The starting design is a nanobody with this sequence: QVQLQESGGGLVQAGGSLKLSCTASGLRISRYAMGWFRQIARKKREFVASIRGLLGRTNYLDSVKGRFIISRDDAKNTLYLQMNSLKPEDTAVYYCAAAPYSVDDMIPENMKYWGQGTQVTVSS

Its target is elongation factor P from Erythrobacteraceae, possibly one domain of it: MGKSIASRFDHIDIEKSTLRAVIINDDELTLEMDFCLEPQHPDYEEPGEDEECCWHPGLLKFAGISKLQLDRRETDKDGIQRRFAIQKFNIEGTKFDMECEWGDIHLAARSIRVLTE

The predicted pose of the binder on its target:
Amino acid sequence: MGKSIASRFDHIDIEKSTLRAVIINDDELTLEMDFCLEPQHPDYEEPGEDEECCWHPGLLKFAGISKLQLDRRETDKDGIQRRFAIQKFNIEGTKFDMECEWGDIHLAARSIRVLTE
Amino acid sequence: QVQLQESGGGLVQAGGSLKLSCTASGLRISRYAMGWFRQIARKKREFVASIRGLLGRTNYLDSVKGRFIISRDDAKNTLYLQMNSLKPEDTAVYYCAAAPYSVDDMIPENMKYWGQGTQVTVSS
């Protein structure tokens, strides 16, 4: 049994997290996220009565990207910042794949950074 | 406990400017969806502006876009609303409010914490 995806992401459950925006700059892609924190995360707090998760703002930053494919279906527009549910998430080597309400995201990256500050 | 305290309201002539402040205690504003709402006499509270996330993404009521600027100072745990080119129709009680970061719609029913409000009066 190797390291879990959650341990790579510092006790963040990416599949339960939601996407807010996809931002592209040169060879870097940034996903603006509402992270679902797991209890072991240092910023974890018990979710409120109506909350599924302990939500925390965050970013996933992919650098050195190649083979980028974005199949966009919906957009965050008209002054309302929508949350896009994540349906599938997979990392295999350098390959990242995500299916969500925003659309589908496929890429290869040299690095993935998780930012909560 | 959580407290949001507004300041900076007052009387100003049309075309003038005011800067509202909201100092928070008991929560870190960077971890909440922060917003300004206003209540014009006997109407429901309406959304004015919001800021959230690590990138500080903002959103504005259409009628104030370009005139009002929301910002925050995470170190001072303080939310701001710079109101420029004020019009008599901007006259209202302005409220600072906080919702869990996960909130989709910045509507009054989704806000968890409210300030007591500060009166802004714009004379013609």

Numbering runs sequentially along each chain, and residues belong to the nanobody unless marked as the target's. In CDR2, L54 lies against target P57, G58, L59, L115, T116 and E117, while R57 pairs with target E32. In CDR3, Y101 rests on target D34, H56 and P57, and D104 forms a salt bridge with target R83. All structures and binding changes here are computed, not observed in experiments.

## Candidate 1

G53 grazes target E32 and P57, and L54 spans target P57–L59 and L115–E117. What does G53→S/L54→A do?

Prediction: The effect is strongly negative, and no reliable pose emerges. Alanine probably leaves the leucine's site underfilled, though serine could also disturb the loop.

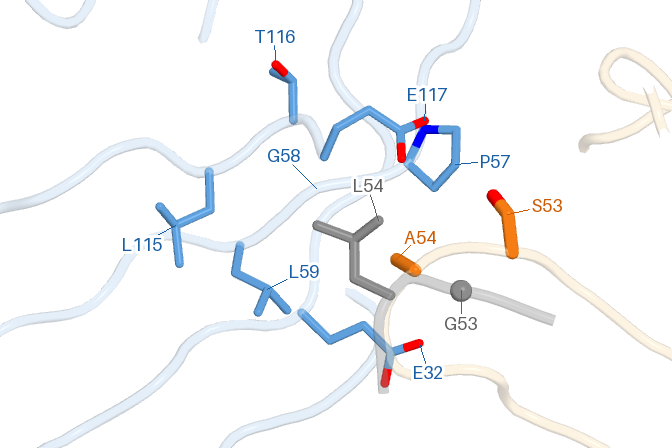
G53→S/L54→A beside target E32, P57–L59 and L115–E117, with old side chains gray, new ones orange and target residues blue. Only one of the repeated predictions is pictured each time, with dashes for its possible hydrogen bonds; the text follows the consensus of the predictions, so the two can differ.

## Candidate 2

S30 brushes target P57; S102 contacts target W55 and makes backbone hydrogen bonds to target R20 and R83. How does S30→R/S102→P fare?

Prediction: It outperforms the start in silico and becomes the running best. P102 sits against target W55 and R83 without those hydrogen bonds, while R30 makes only glancing contact. Proline may stiffen CDR3 usefully, but either edit could be responsible.

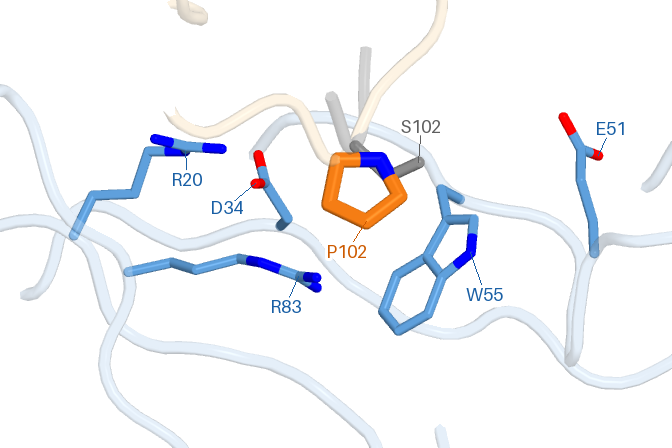
S102→P beside target R20, W55 and R83.

## Candidate 3

R57 pairs with target E32, and P102 rests on target W55 and R83. What follows from R57→K/P102→W?

Prediction: The candidate is inferior by the score. W102 adds contact with target E51, but the salt bridges from positions 57 and 104 disappear. The bulky ring may displace its neighbors, and lysine may lack arginine's reach.

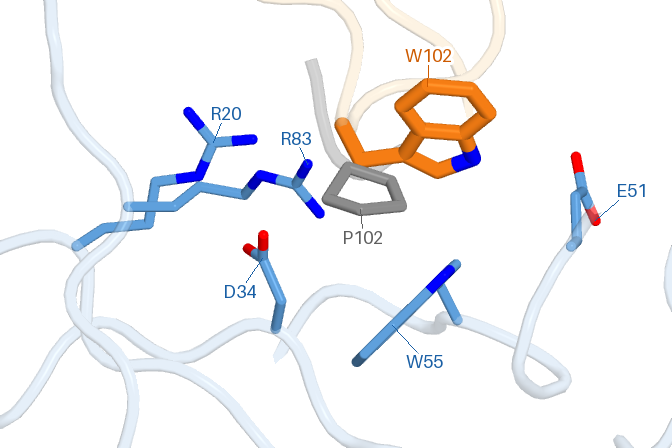
P102→W beside target E51, W55 and R83.

## Candidate 4

P100 skims target E51, and D104 pairs with target R83. How does P100→L/D104→Y compare?

Prediction: It underperforms the running best in silico. L100 settles against target E51 and Y104 against target R82, but this packing apparently does not repay the lost salt bridge.

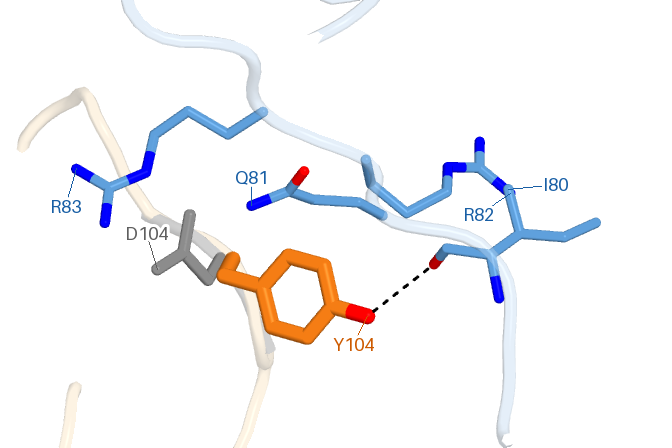
D104→Y beside target I80–R83.

## Candidate 5

L54 contacts target G58, L59 and L115–E117, while D105 grazes target I80. What happens with L54→I/D105→F?

Prediction: Binding is predicted to weaken greatly, with no dependable pose. Isoleucine branches nearer the backbone and may fit less well, but the phenylalanine's share of the loss is unknown.

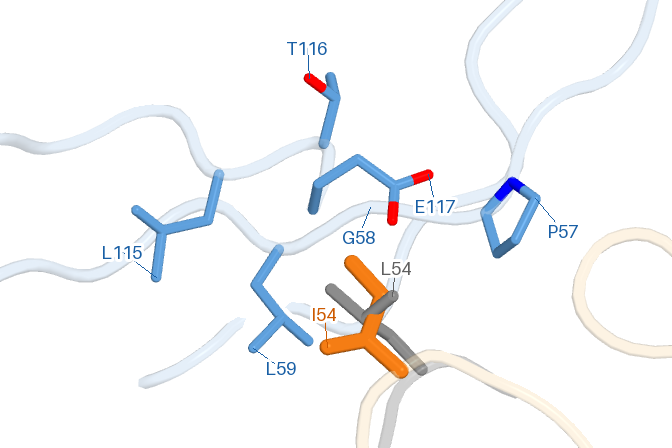
L54→I beside target P57–L59 and L115–E117.

## Candidate 6

S50 has no lasting target contact, and G53 only brushes target E32 and P57. What is the effect of S50→Q/G53→N?

Prediction: The candidate is far inferior by the score and cannot be placed reliably. Both side chains grow, so crowding or a distorted CDR2 is plausible.

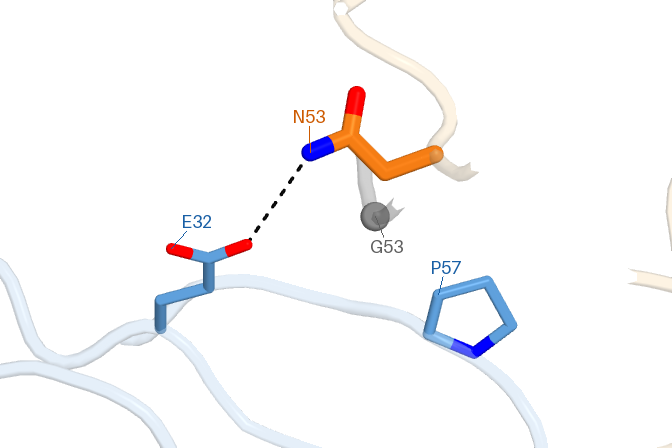
G53→N beside target E32 and P57.

## Candidate 7

S50 makes no steady contact, L54 and L55 meet around target L59, and D104 pairs with target R83. What does S50→T/L54→Q/L55→D/D104→T do?

Prediction: It underperforms by a wide margin in silico, leaving the pose uncertain. Removing two hydrophobic side chains and a salt bridge probably undermines both loops' hold.

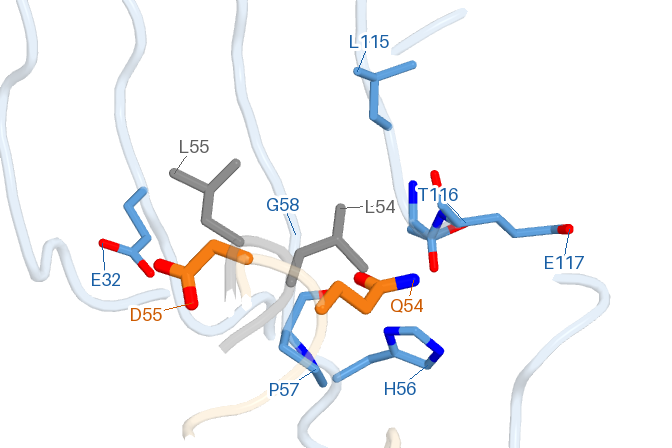
L54→Q/L55→D, laid onto the earlier design's pose, beside target E32, H56–G58 and L115–E117.

## Candidate 8

L55 leans on target L59, and R57 pairs with target E32. How does L55→K/R57→H fare?

Prediction: The effect is about neutral, and the running best stays. K55 still touches target L59, plausibly through its hydrocarbon stem, while H57 loses contact. The salt bridge may be dispensable, or offset by a new one between R30 and target D43.

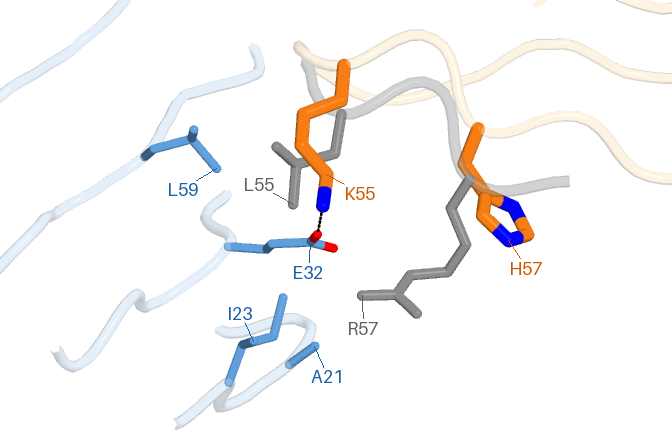
L55→K/R57→H beside target A21, I23, E32 and L59.

## Candidate 9

L27 has no steady target partner, and the V103 backbone hydrogen-bonds to target R20. What follows from L27→V/V103→D?

Prediction: Binding is predicted to strengthen, and both edits join the running best. Neither new residue holds a target contact, so any explanation is indirect. Elsewhere, R30 gains a salt bridge to target E117, R52 meets target R20, and D104 switches from target R83 to target R20.

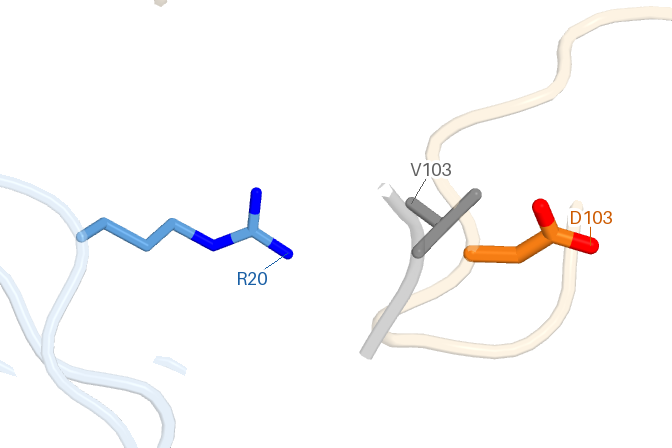
V103→D beside target R20.

## Candidate 10

L54 reaches target L115, Y101 hydrogen-bonds to target R20 and D34, P102 contacts target W55 and R83, and D104 pairs with target R20. How does L54→I/Y101→F/P102→R/D104→E compare?

Prediction: It is inferior by the score. I54 loses target L115, and F101, lacking a hydroxyl, loses the hydrogen bonds. R102 pairs with target D34 but approaches the like-charged target R83, now E104's partner. The costs seem to outweigh the new pairings.

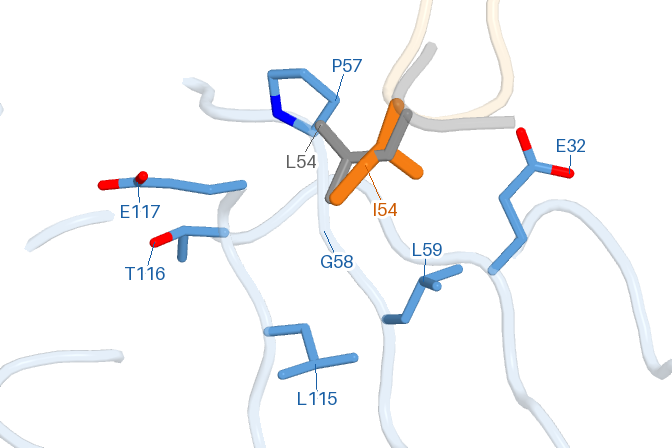
L54→I beside target E32, P57–L59 and L115–E117.

## Candidate 11

G53 grazes target P57, L54 spans target P57–L59 and L115–E117, P102 rests on target W55, and D104 pairs with target R20. What does G53→A/L54→N/P102→I/D104→N do?

Prediction: The effect is strongly negative. N54 hydrogen-bonds to the backbone of target M33 and G58 but abandons target L59 and L115–E117, and neutral N104 loses the salt bridge. The new polar contacts appear to be poor substitutes.

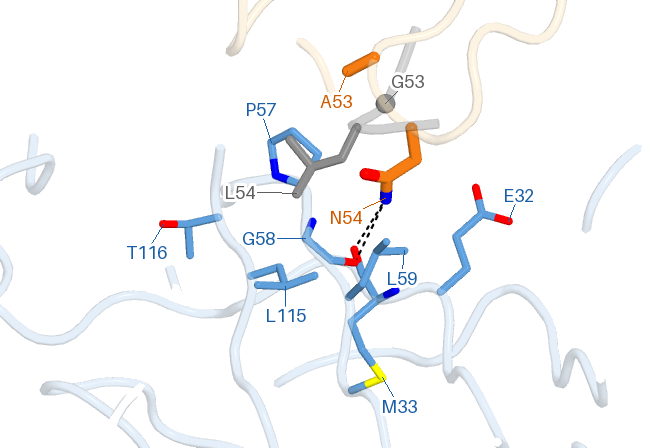
G53→A/L54→N beside target E32, M33 and P57–L59.

## Candidate 12

R30 and R31 pair with target E117 and E45, L55 touches target E32 and L59, and Y101 covers target D34 and W55–P57. What happens with R30→L/R31→K/L55→S/Y101→W?

Prediction: Binding is predicted to weaken sharply, and no trustworthy pose remains. Losing arginines that face acidic residues is a plausible cause, though no edit is isolated.

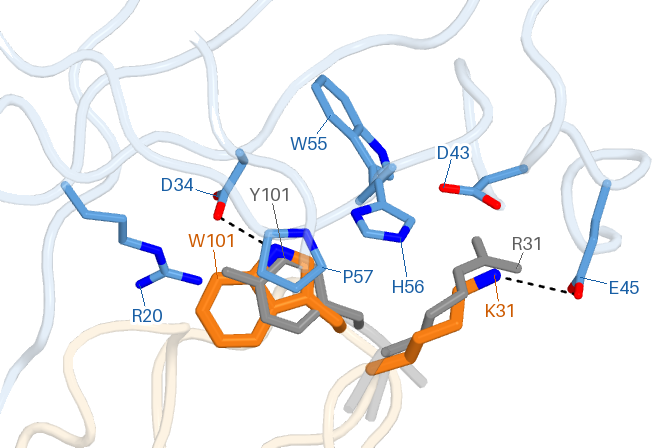
R31→K/Y101→W beside target D34, D43, E45 and W55–P57.

## Candidate 13

P100 skims target E51, while Y101 lies on target W55–P57 and hydrogen-bonds to target R20 and D34. How does P100→G/Y101→K fare?

Prediction: It underperforms in silico. K101 leaves the tyrosine's site to pair with target D50, which probably cannot replace a ring's broad contact.

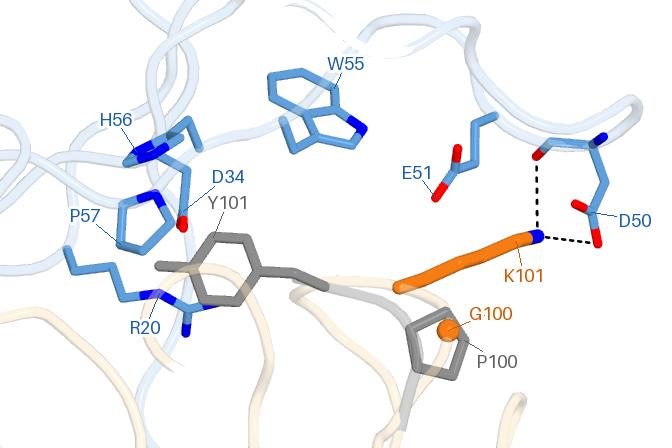
P100→G/Y101→K beside target D34, D50 and W55–P57.

## Candidate 14

R28 brushes target D43, G56 has no steady partner, P100 grazes target E51, and Y101 covers target D34 and W55–P57. What is the effect of R28→K/G56→R/P100→G/Y101→W?

Prediction: The effect is positive, making this the running best. W101 lies against target D34, E51, W55 and P57, and K112 gains a salt bridge to target E51; the other edited residues make little or no contact. The larger ring may suit this surface, although the credit cannot be divided. Candidate 12 also carries W101, which suggests its loss depends on the accompanying edits.

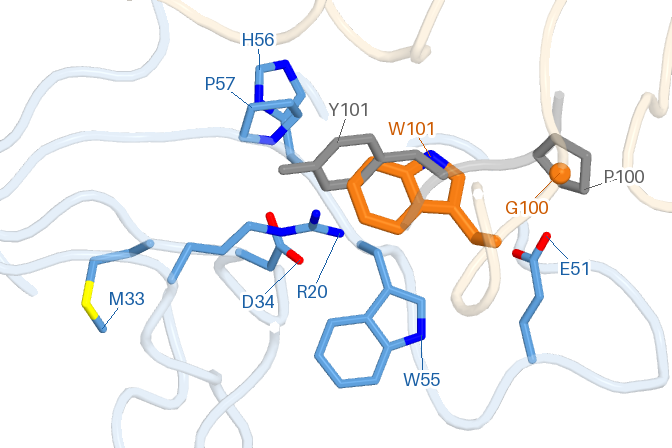
P100→G/Y101→W beside target D34, E51 and W55–P57.

## Candidate 15

W101 contacts target D34, E51, W55 and P57, while D105 has no lasting contact. What follows from W101→M/D105→Y?

Prediction: The candidate is inferior by the score. M101 keeps only target W55, and Y105 meets target I80. A slender methionine likely cannot cover what the flat ring does.

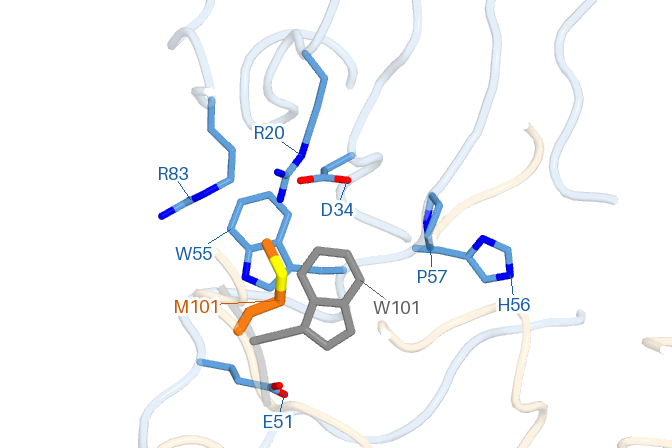
W101→M beside target D34, E51 and W55–P57.

## The design and its target

The overall best is candidate 14, far superior to the start by the score, with a confidently modelled interface. It carries L27→V/R28→K/S30→R/G56→R/P100→G/Y101→W/S102→P/V103→D.

Its sequence is: QVQLQESGGGLVQAGGSLKLSCTASGVKIRRYAMGWFRQIARKKREFVASIRGLLRRTNYLDSVKGRFIISRDDAKNTLYLQMNSLKPEDTAVYYCAAAGWPDDDMIPENMKYWGQGTQVTVSS

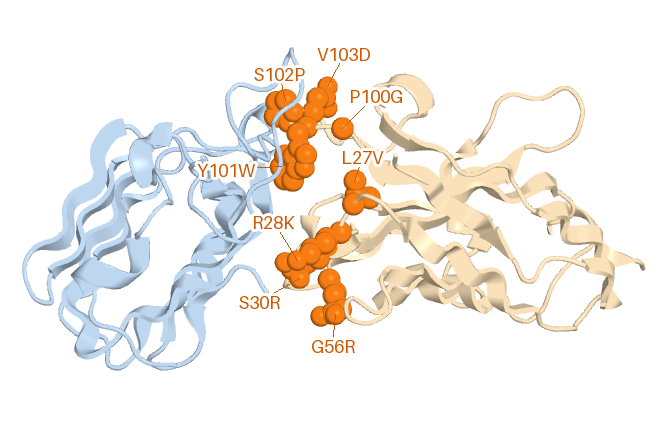
The whole final complex, with the target pale blue, the nanobody pale orange and side chains that differ from the start as orange spheres.

Because every candidate combines edits, preferences at single positions are inferences. The predictions favor leucine at 54, spanning target P57–L59 and L115–E117, with glycine beside it at 53. They favor a large aromatic at 101 against target D34, W55 and P57, followed by proline at 102.

Around these, they favor complementary charges: R30 and R31 facing target D43, E45, E51 and E117, K112 facing target E51, and aspartate at 104 facing target R20 or R83. Positions 55 and 57 appear more tolerant. The changes to avoid, by these predictions, are enlarging 53, making 54 smaller, polar or β-branched, removing the ring at 101, and stripping the charge from 30 or 104.